# Nanobody variants against an Agromyces PqqD chaperone

The target was a PqqD family peptide modification chaperone from Agromyces.

Target sequence: MTPAYRPSAATAQLVQDDVRYAAVLPSGPIVVFDGVAELIWAEACGGPAATIVDRVAASTGTEPDEIREDVERFVAELVTLGLLVSGDL

Starting nanobody, numbered sequentially along the chain: EVQLVESGGGLVKPGGSLRLSCAASGFTFSELYMFWFRQAPGKEREFVSAIFEDGGAYYADSVKGRFTISRDNAKNSLYLQMNSLRAEDTAVYYCVTMAVDDPDGGGYWGQGTLVTVSS

Modelled complex:
């Protein structure tokens, strides 16, 4: 079992010009992701949860320990909002 | 299967008003957030406004106070009331909805309606 994140079944999305608009239907706020935030979303949904920070760090040319707290906090906020849920690959 | 058809575009003088409509079909309109985006000549598409299923709305800063988004769930229709129009509002305006359970987030887009603001 490989823990990973994915959009919840109620998460609606629209991507335009590398900007993601996402909301938990029917009444969740629209969240707008660009830049590093969009990268974090993509990595969270695109592979194992354990390596999200490493993958973001590789893509941004930074050290994982420099960004770990911020990345993990951002992902946790997305889960709290209901935009992402935990699951398995 | 999802269809979004915009109407109401046209030529209008600066300071004028115009009301755009979008007829929607092929999905449960009342459960989805609806958007207006626009694309000016030679520019990328940009966000204009969004409306929640319950009527709550967001606006781009450039249109706040001038544009009003609304929806009529009984008619499966989305509207954009545009007041105090300016030349920079000239664009093709698109009706858009989100795709649920689609990790690529492509969305569904109408064909667009042209708004020209010119003297």
């Amino acid at each position: 079992m490989t823990p990973a994140y994915r959009p919840s079944a109620a998460t609606a999305q629209l991507v335009q010009d590398d900007v993601r608009y996402a909301a938990v239907l029917p009444s969740g706020p629209i969240v707008v992701f660009d830049g590093v935030a969009e990268l974090i979303w993509a990595e969270a949904c695109g592979g194992p949860a354990a390596t999200i920070v490493d993958r973001v760090a590789a893509s941004t040319g930074t050290e994982p320990d420099e960004i770990r707290e911020d990345v993990e906090r951002f992902v946790a906020e997305l889960v709290t909002l209901g935009l992402l849920v935990s699951g398995d690959l | 299967e999802v269809q979004l058809v915009e109407s109401g575009g046209g030529l209008v003088k600066p300071g004028g008003s115009l009301r755009l409509s979008c007829a929607a079909s092929g999905f449960t309109f009342s459960e989805l957030y609806m958007f207006w985006f626009r694309q000016a000549p030679g520019k990328e598409r940009e966000f204009v406004s969004a409306i929640f299923e319950d009527g709550g709305a967001y606006y781009a800063d450039s249109v706040k106070g001038r544009f009003t988004i609304s929806r009529d769930n009984a008619k499966n229709s989305l509207y954009l009331q545009m007041n105090s129009l300016r030349a920079e509002d000239t664009a093709v305006y698109y009706c858009v909805t989100m795709a649920v359970d689609d990790p690529d987030g492509g969305g569904y887009w109408g064909q667009g309606t042209l708004v020209t603001v010119s003297s």

All structures here were computed, and the binding outcomes were judged from those models rather than measured.

## CDR3 and CDR2

The first candidate, A99L in the binder's CDR3, was predicted to leave binding about the same. Neither it nor the starting design could be placed reliably on the target, so there were no contacts to show what the larger side chain did. The starting design remained the running best.

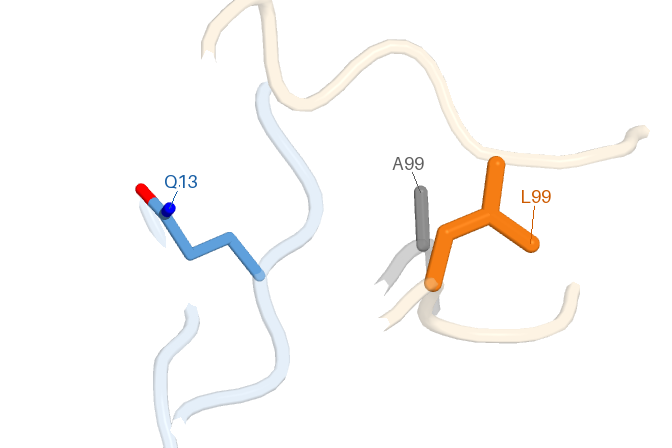
A99L with target Q13; close-ups show the old side chain in gray, the new one in orange and target residues in blue. In every panel, a dashed line is a polar contact in that particular model; the discussion ignores those that don't recur across predictions.

F52Y, in CDR2, was expected to enhance affinity greatly. The nanobody now took up a well-defined position, with Y52 lying against target loop residues P29 and I30 and hydrogen bonding to the I30 backbone. Tyrosine is phenylalanine with an added hydroxyl, so it can cover nonpolar surface while also pairing with an exposed peptide group. That directional bond plausibly helped fix the binder's orientation. F52Y was carried forward in the new running best.

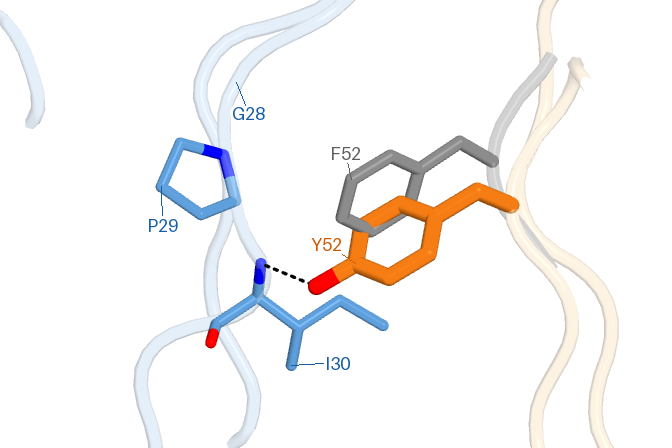
F52Y with target residues G28, P29 and I30.

## CDR1 and CDR3 across the target's strands and loop

Combining Y33L in CDR1 with A99G and G107A in CDR3 was predicted to diminish binding sharply. In the running best, Y33 rested against target A23, L25, G28 and I30 and hydrogen bonded to the G28 backbone. Binder A99 shared a backbone hydrogen bond with target Q13, while G107 only grazed target Q13 and L14. The candidate had no dependable placement and was dropped. Losing the tyrosine's ring and hydroxyl looked costly, although this combination could not separate the three changes.

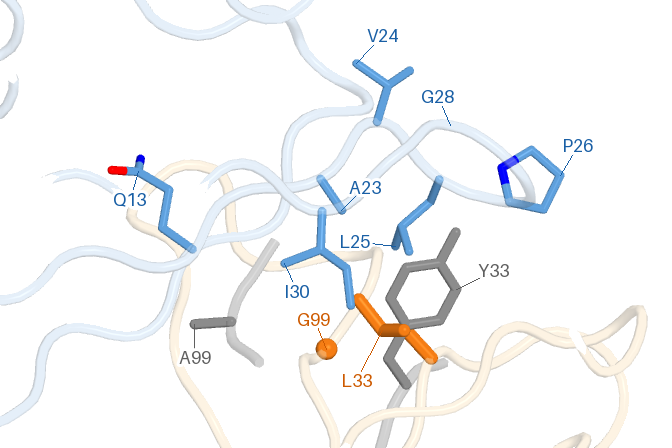
Y33L and A99G with target residues including Q13, A23, L25, G28 and I30.

The calculation strongly disfavored M98L in CDR3. Methionine had fitted against A12, Q13, Y21 and A22, spanning two target strands, whereas the leucine variant gave no convincing complex. Both residues are hydrophobic and similar in size, which suggested a problem of shape: a flexible, unbranched methionine can follow a surface that a forked leucine cannot. M98 was retained.

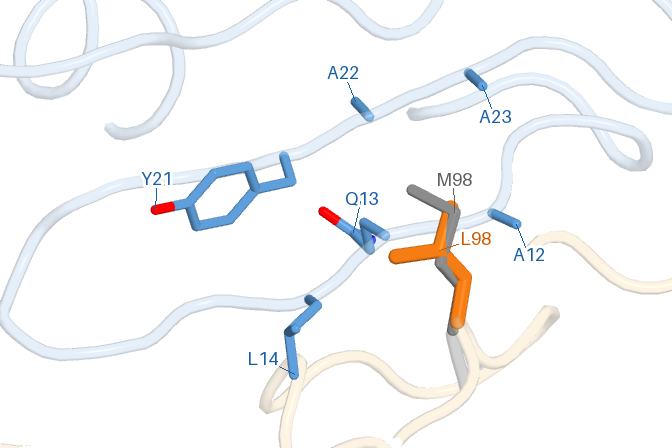
M98L with target residues A12, Q13, L14, Y21, A22 and A23.

A candidate carrying Y33G, E53D and G106A, one change in each CDR, was expected to reduce affinity greatly. Its position on the target became uncertain, and it was set aside. Binder E53 had only brushed target P26 and S27, and G106 had been similarly marginal at target L14 and V15. Glycine at 33, by contrast, removed an entire well-packed side chain and its hydrogen bond, making it the likeliest cause, though it was not isolated here.

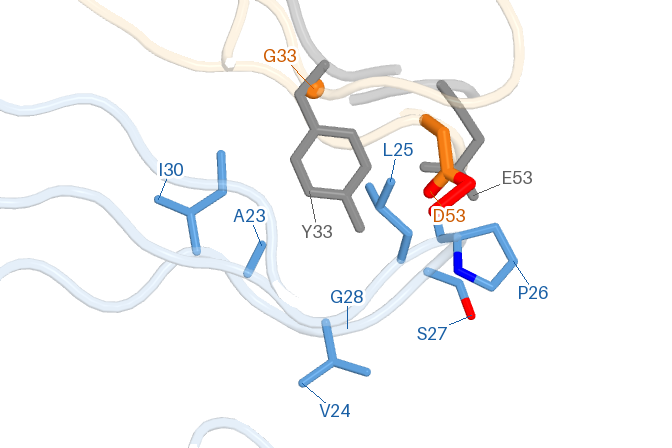
Y33G and E53D with target residues A23 through G28 and I30.

L32S, in CDR1, was predicted to boost binding. Leucine had leaned on target L25, while serine made no persistent contact with the target. The gains appeared in CDR3, where V100 picked up packing against target A10 and D102 formed a backbone hydrogen bond to target Q13. A small polar residue at 32 may have let the neighboring loops settle more closely, repaying the loss of one hydrophobic contact. L32S joined F52Y in the running best.

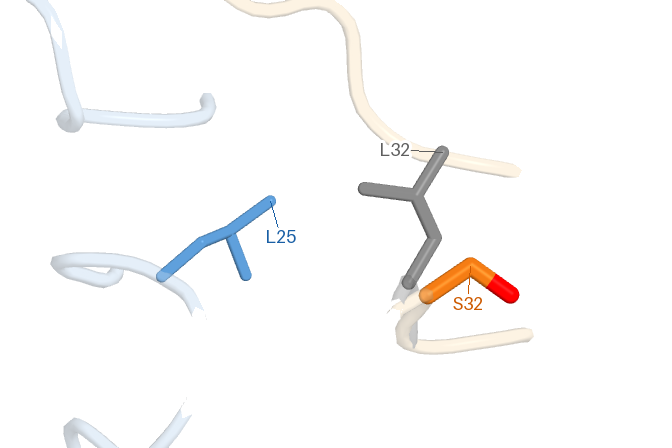
L32S with target residue L25.

Three CDR3 changes together, A99Q, V100A and G107A, were strongly disfavored by the calculation. The backbone hydrogen bond from position 99 to target Q13 disappeared, leaving glutamine in only faint contact with target A12. Binder A100 still met target A10 and A12, and A107 now sat against target L14. However, two more hydrogen bonds were lost, from binder D102 to target Q13 and from binder G105 to target V15. The combination apparently disturbed the way CDR3 lay along the strand, and a little extra packing did not compensate. None of the changes was kept.

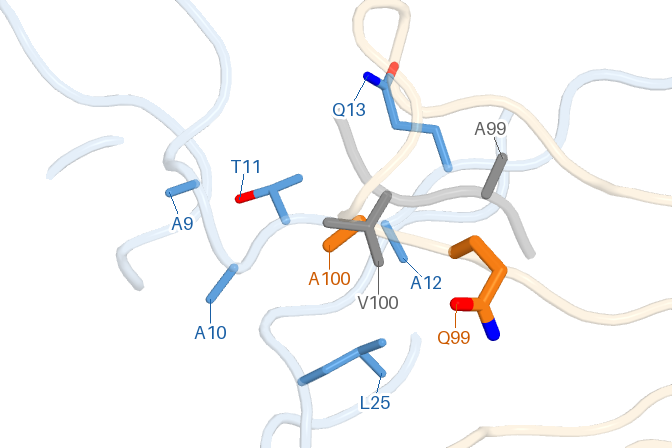
V100A and A99Q with target residues A9 through Q13 and L25.

On its own, Y33G was predicted to diminish binding severely. In the running best, this CDR1 tyrosine contacted target A23, L25, P26, G28 and I30, with hydrogen bonds to the backbones of P26 and G28. With glycine, no reliable binding arrangement emerged. Removing this one side chain was therefore enough to undo the modelled interface, probably through lost packing and hydrogen bonds, and perhaps through a floppier CDR1. Y33 stayed.

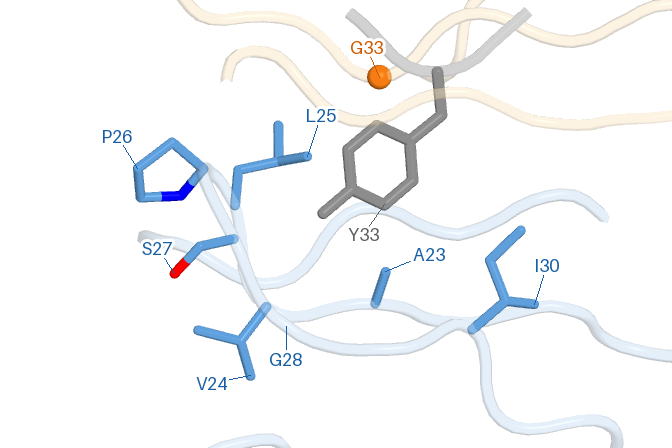
Y33G with target residues including A23, L25, P26, G28 and I30.

Y33L in CDR1, joined by M98V and G105Y in CDR3, was expected to reduce affinity by a wide margin. L33 merely skimmed target A12, A23 and L25, and the short V98 barely reached target A12 and Q13, losing methionine's contacts with Y21 and A22. Binder Y105 kept the backbone bond to target V15 and added packing along Q13, L14 and V15.

The nanobody also shifted. Its Y52 moved onto target A23, L25 and P26, giving up P29 and the hydrogen bond to I30, while binder F35 lost contact with target I30. Shrinking two central side chains may have allowed the slide, with the new contacts a poor exchange for the old. The running best was unchanged.

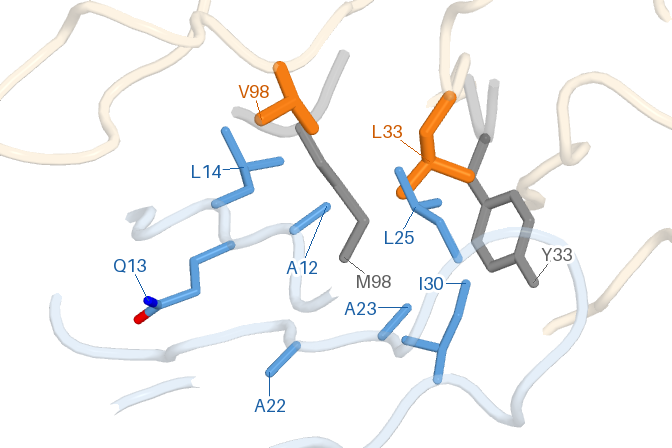
Y33L and M98V with target residues including A12, Q13, A22, A23 and L25.

## The aromatic positions of CDR1

F35R was heavily disfavored by the calculation. Binder F35 had nestled against target L14, Y21 and I30, and the arginine variant could not be placed with confidence. Those target residues formed a largely nonpolar patch, so arginine would probably have had to bury its charge without an acidic partner. The change was discarded.

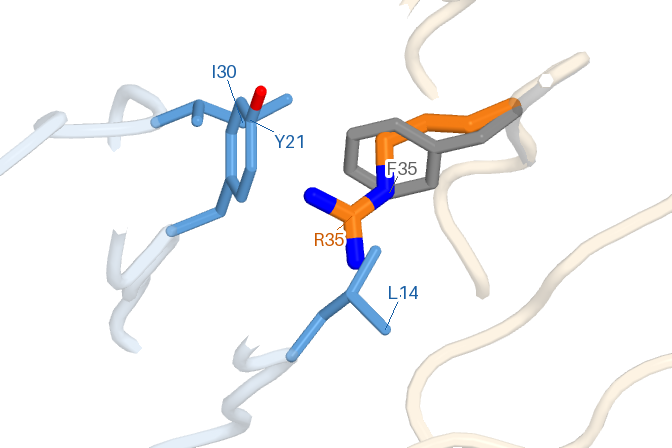
F35R laid onto the earlier design's pose, with target residues L14, Y21 and I30.

Taken alone, Y33L was predicted to diminish binding greatly. Tyrosine's packing from target A23 to I30 and its bonds to the loop backbone gave way to an ill-defined complex. Since leucine and glycine both fared badly as single changes, hydrophobicity alone seemed insufficient here. The site probably depended on the ring's reach, the hydroxyl, or both, and tyrosine was again retained.

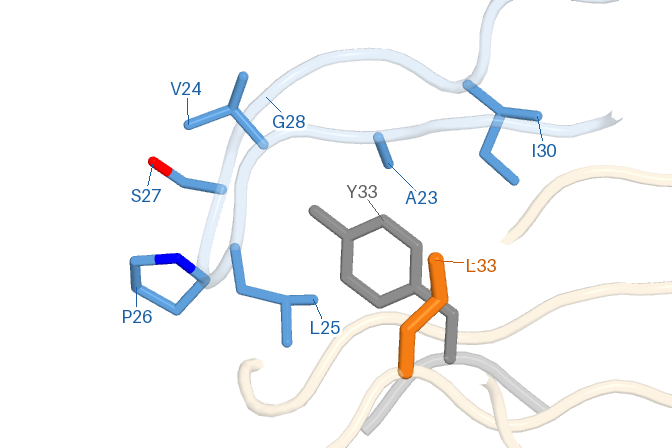
Y33L with target residues A23 through G28 and I30.

The next candidate, F35W, was expected to reduce affinity. Tryptophan covered the same target residues as phenylalanine, L14, Y21 and I30, but the binder's framework residue F37 lost its contact with target Y21. The larger ring may have crowded a patch that the two phenylalanines had shared. An aromatic replacement was tolerated better than arginine had been, yet F35 remained in the running best.

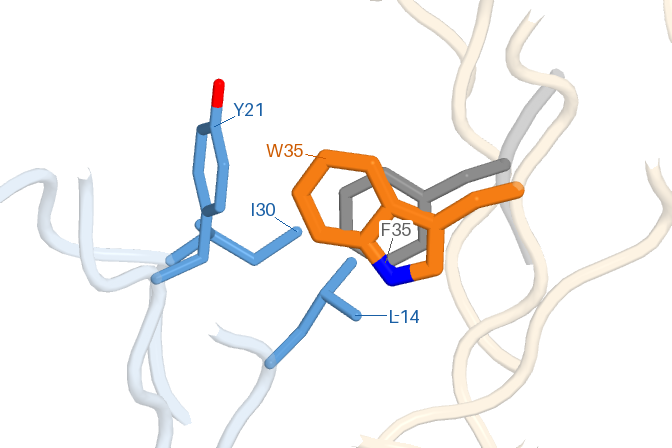
F35W with target residues L14, Y21 and I30.

## CDR3 along the target strand, and the CDR2 rim

G105I, in CDR3, was expected to leave affinity essentially unchanged. Glycine had made a backbone hydrogen bond with target V15. Isoleucine held no lasting target contact, but its neighbor G106 took over that bond. Meanwhile, binder E44 lost its contact with target D17, and binder D102 lost its bond to target Q13. This glycine-rich stretch seemed flexible enough to offer the strand a different peptide group, which may explain the even result. The change was not carried forward.

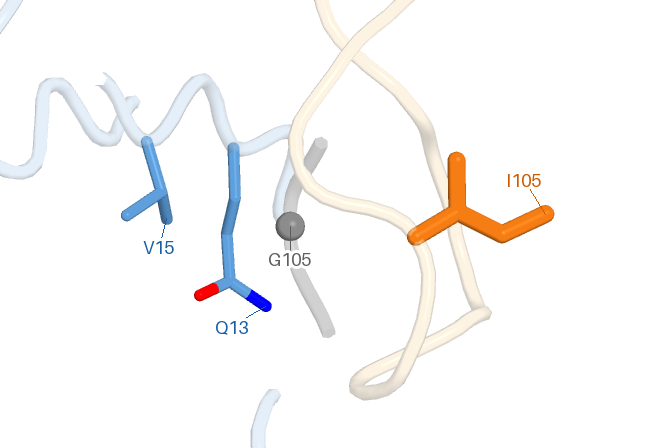
G105I with target residues Q13 and V15.

The calculation disfavored V100P, also in CDR3. Valine had touched both A10 and A12 of the target, whereas proline kept only A12, and binder F35 lost its packing against target I30. Proline restricts the backbone, so it may have altered the loop's path enough to affect contacts beyond its own. V100 was kept.

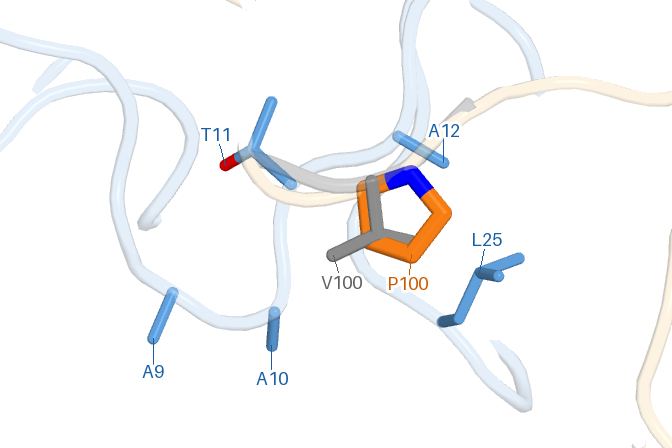
V100P with target residues A9, A10, T11, A12 and L25.

Together, A99K, D101I and G105L were predicted to diminish binding. Within CDR3, K99 preserved the backbone bond with target Q13, and I101 rested on target A9 where aspartate had only grazed T11. Binder L105 kept the backbone bond with target V15 and added packing against Q13 and V15. The clear loss was binder D102's backbone hydrogen bond to target Q13. These mixed contacts did not fully explain the decline or single out one change, and the running best stood.

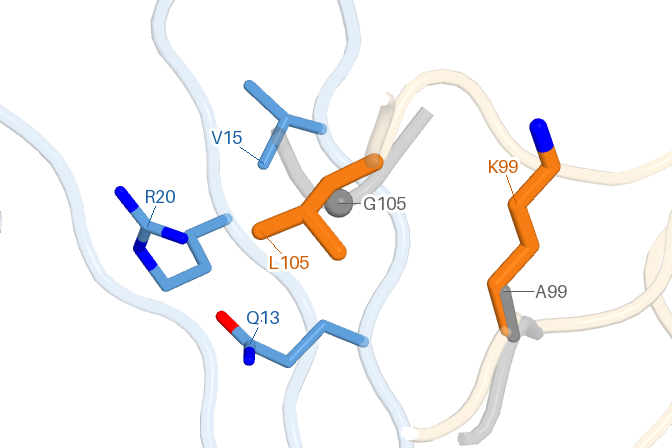
G105L and A99K with target residues Q13, V15 and R20.

A99N by itself was expected to reduce affinity. Asparagine made the same backbone hydrogen bond with target Q13 as alanine, so the contacts offered no explanation. One possibility was that a larger polar side chain sat awkwardly where the two backbones approached, which would also fit the combinations containing glutamine or lysine at 99. This change was not adopted.

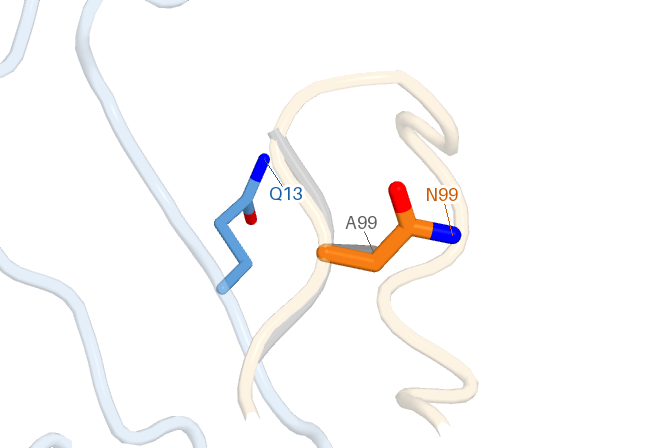
A99N with target residue Q13.

E53A and G56R in CDR2, combined with A99G in CDR3, were favored by the calculation. Binder E53 had lightly touched target P26 and S27, and alanine brushed only P26. R56 just reached target S27, where glycine had made no steady contact, and G99 maintained the backbone bond with target Q13. Such small differences did not account for the gain. Glycine might have eased the backbone pairing, or the altered charge of CDR2 might have helped, but no single change could be credited. All three entered the running best.

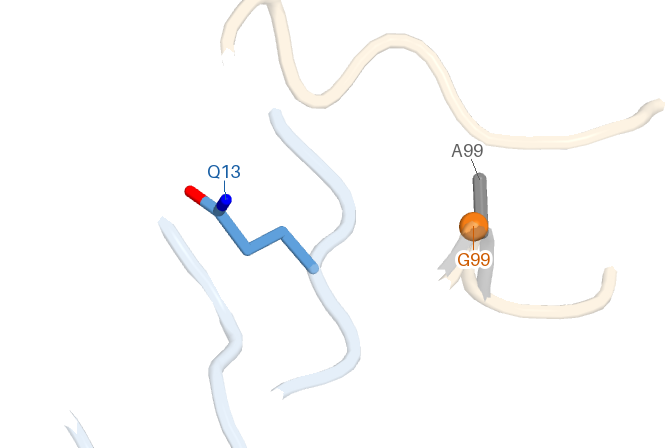
A99G with target residue Q13.

## The whole interface

That last candidate was the best overall. It carried L32S, F52Y, E53A, G56R and A99G, had a confidently modelled interface, and was predicted to bind far better than the starting design.

Final sequence: EVQLVESGGGLVKPGGSLRLSCAASGFTFSESYMFWFRQAPGKEREFVSAIYADGRAYYADSVKGRFTISRDNAKNSLYLQMNSLRAEDTAVYYCVTMGVDDPDGGGYWGQGTLVTVSS

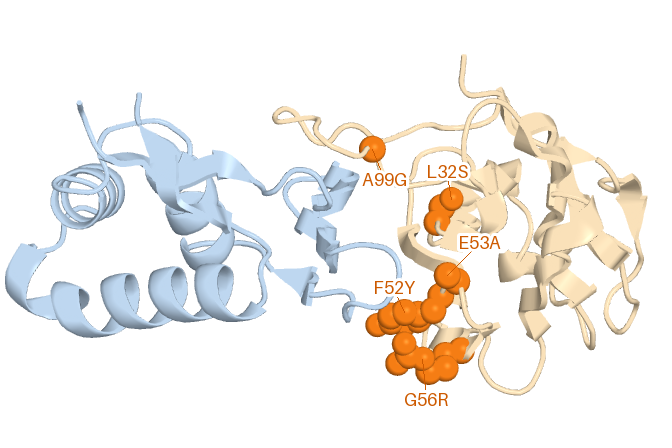
The final complex, with the target in pale blue, the binder in pale orange and side chains that differ from the start as orange spheres.

At the target's L25 to I30 loop, the predictions favored two binder tyrosines, each combining packing with hydrogen bonds to the target backbone. In the final model, Y33 bonded to target P26, S27 and G28, and Y52 to target I30. The nonpolar patch of target L14, Y21 and I30 suited phenylalanine at binder position 35, while flexible methionine at 98 spanned the two strands. Binder F37, V96 and W109 added packing around target L14, and binder E31 and R45 met target P26 and Q16 respectively, although none of these five was varied.

Along the target strand, the predictions favored a CDR3 that paired its backbone with Q13 and V15, through binder positions 99 and 105 in the final design. The preferred designs had alanine or glycine at 99, valine at 100 against target A10 and A12, and serine rather than leucine at 32 in CDR1. The changes to avoid, on this computed evidence, were smaller nonaromatic residues at 33, phenylalanine at 52, positive charge or extra bulk at 35, branched residues at 98, larger polar residues at 99 and proline at 100.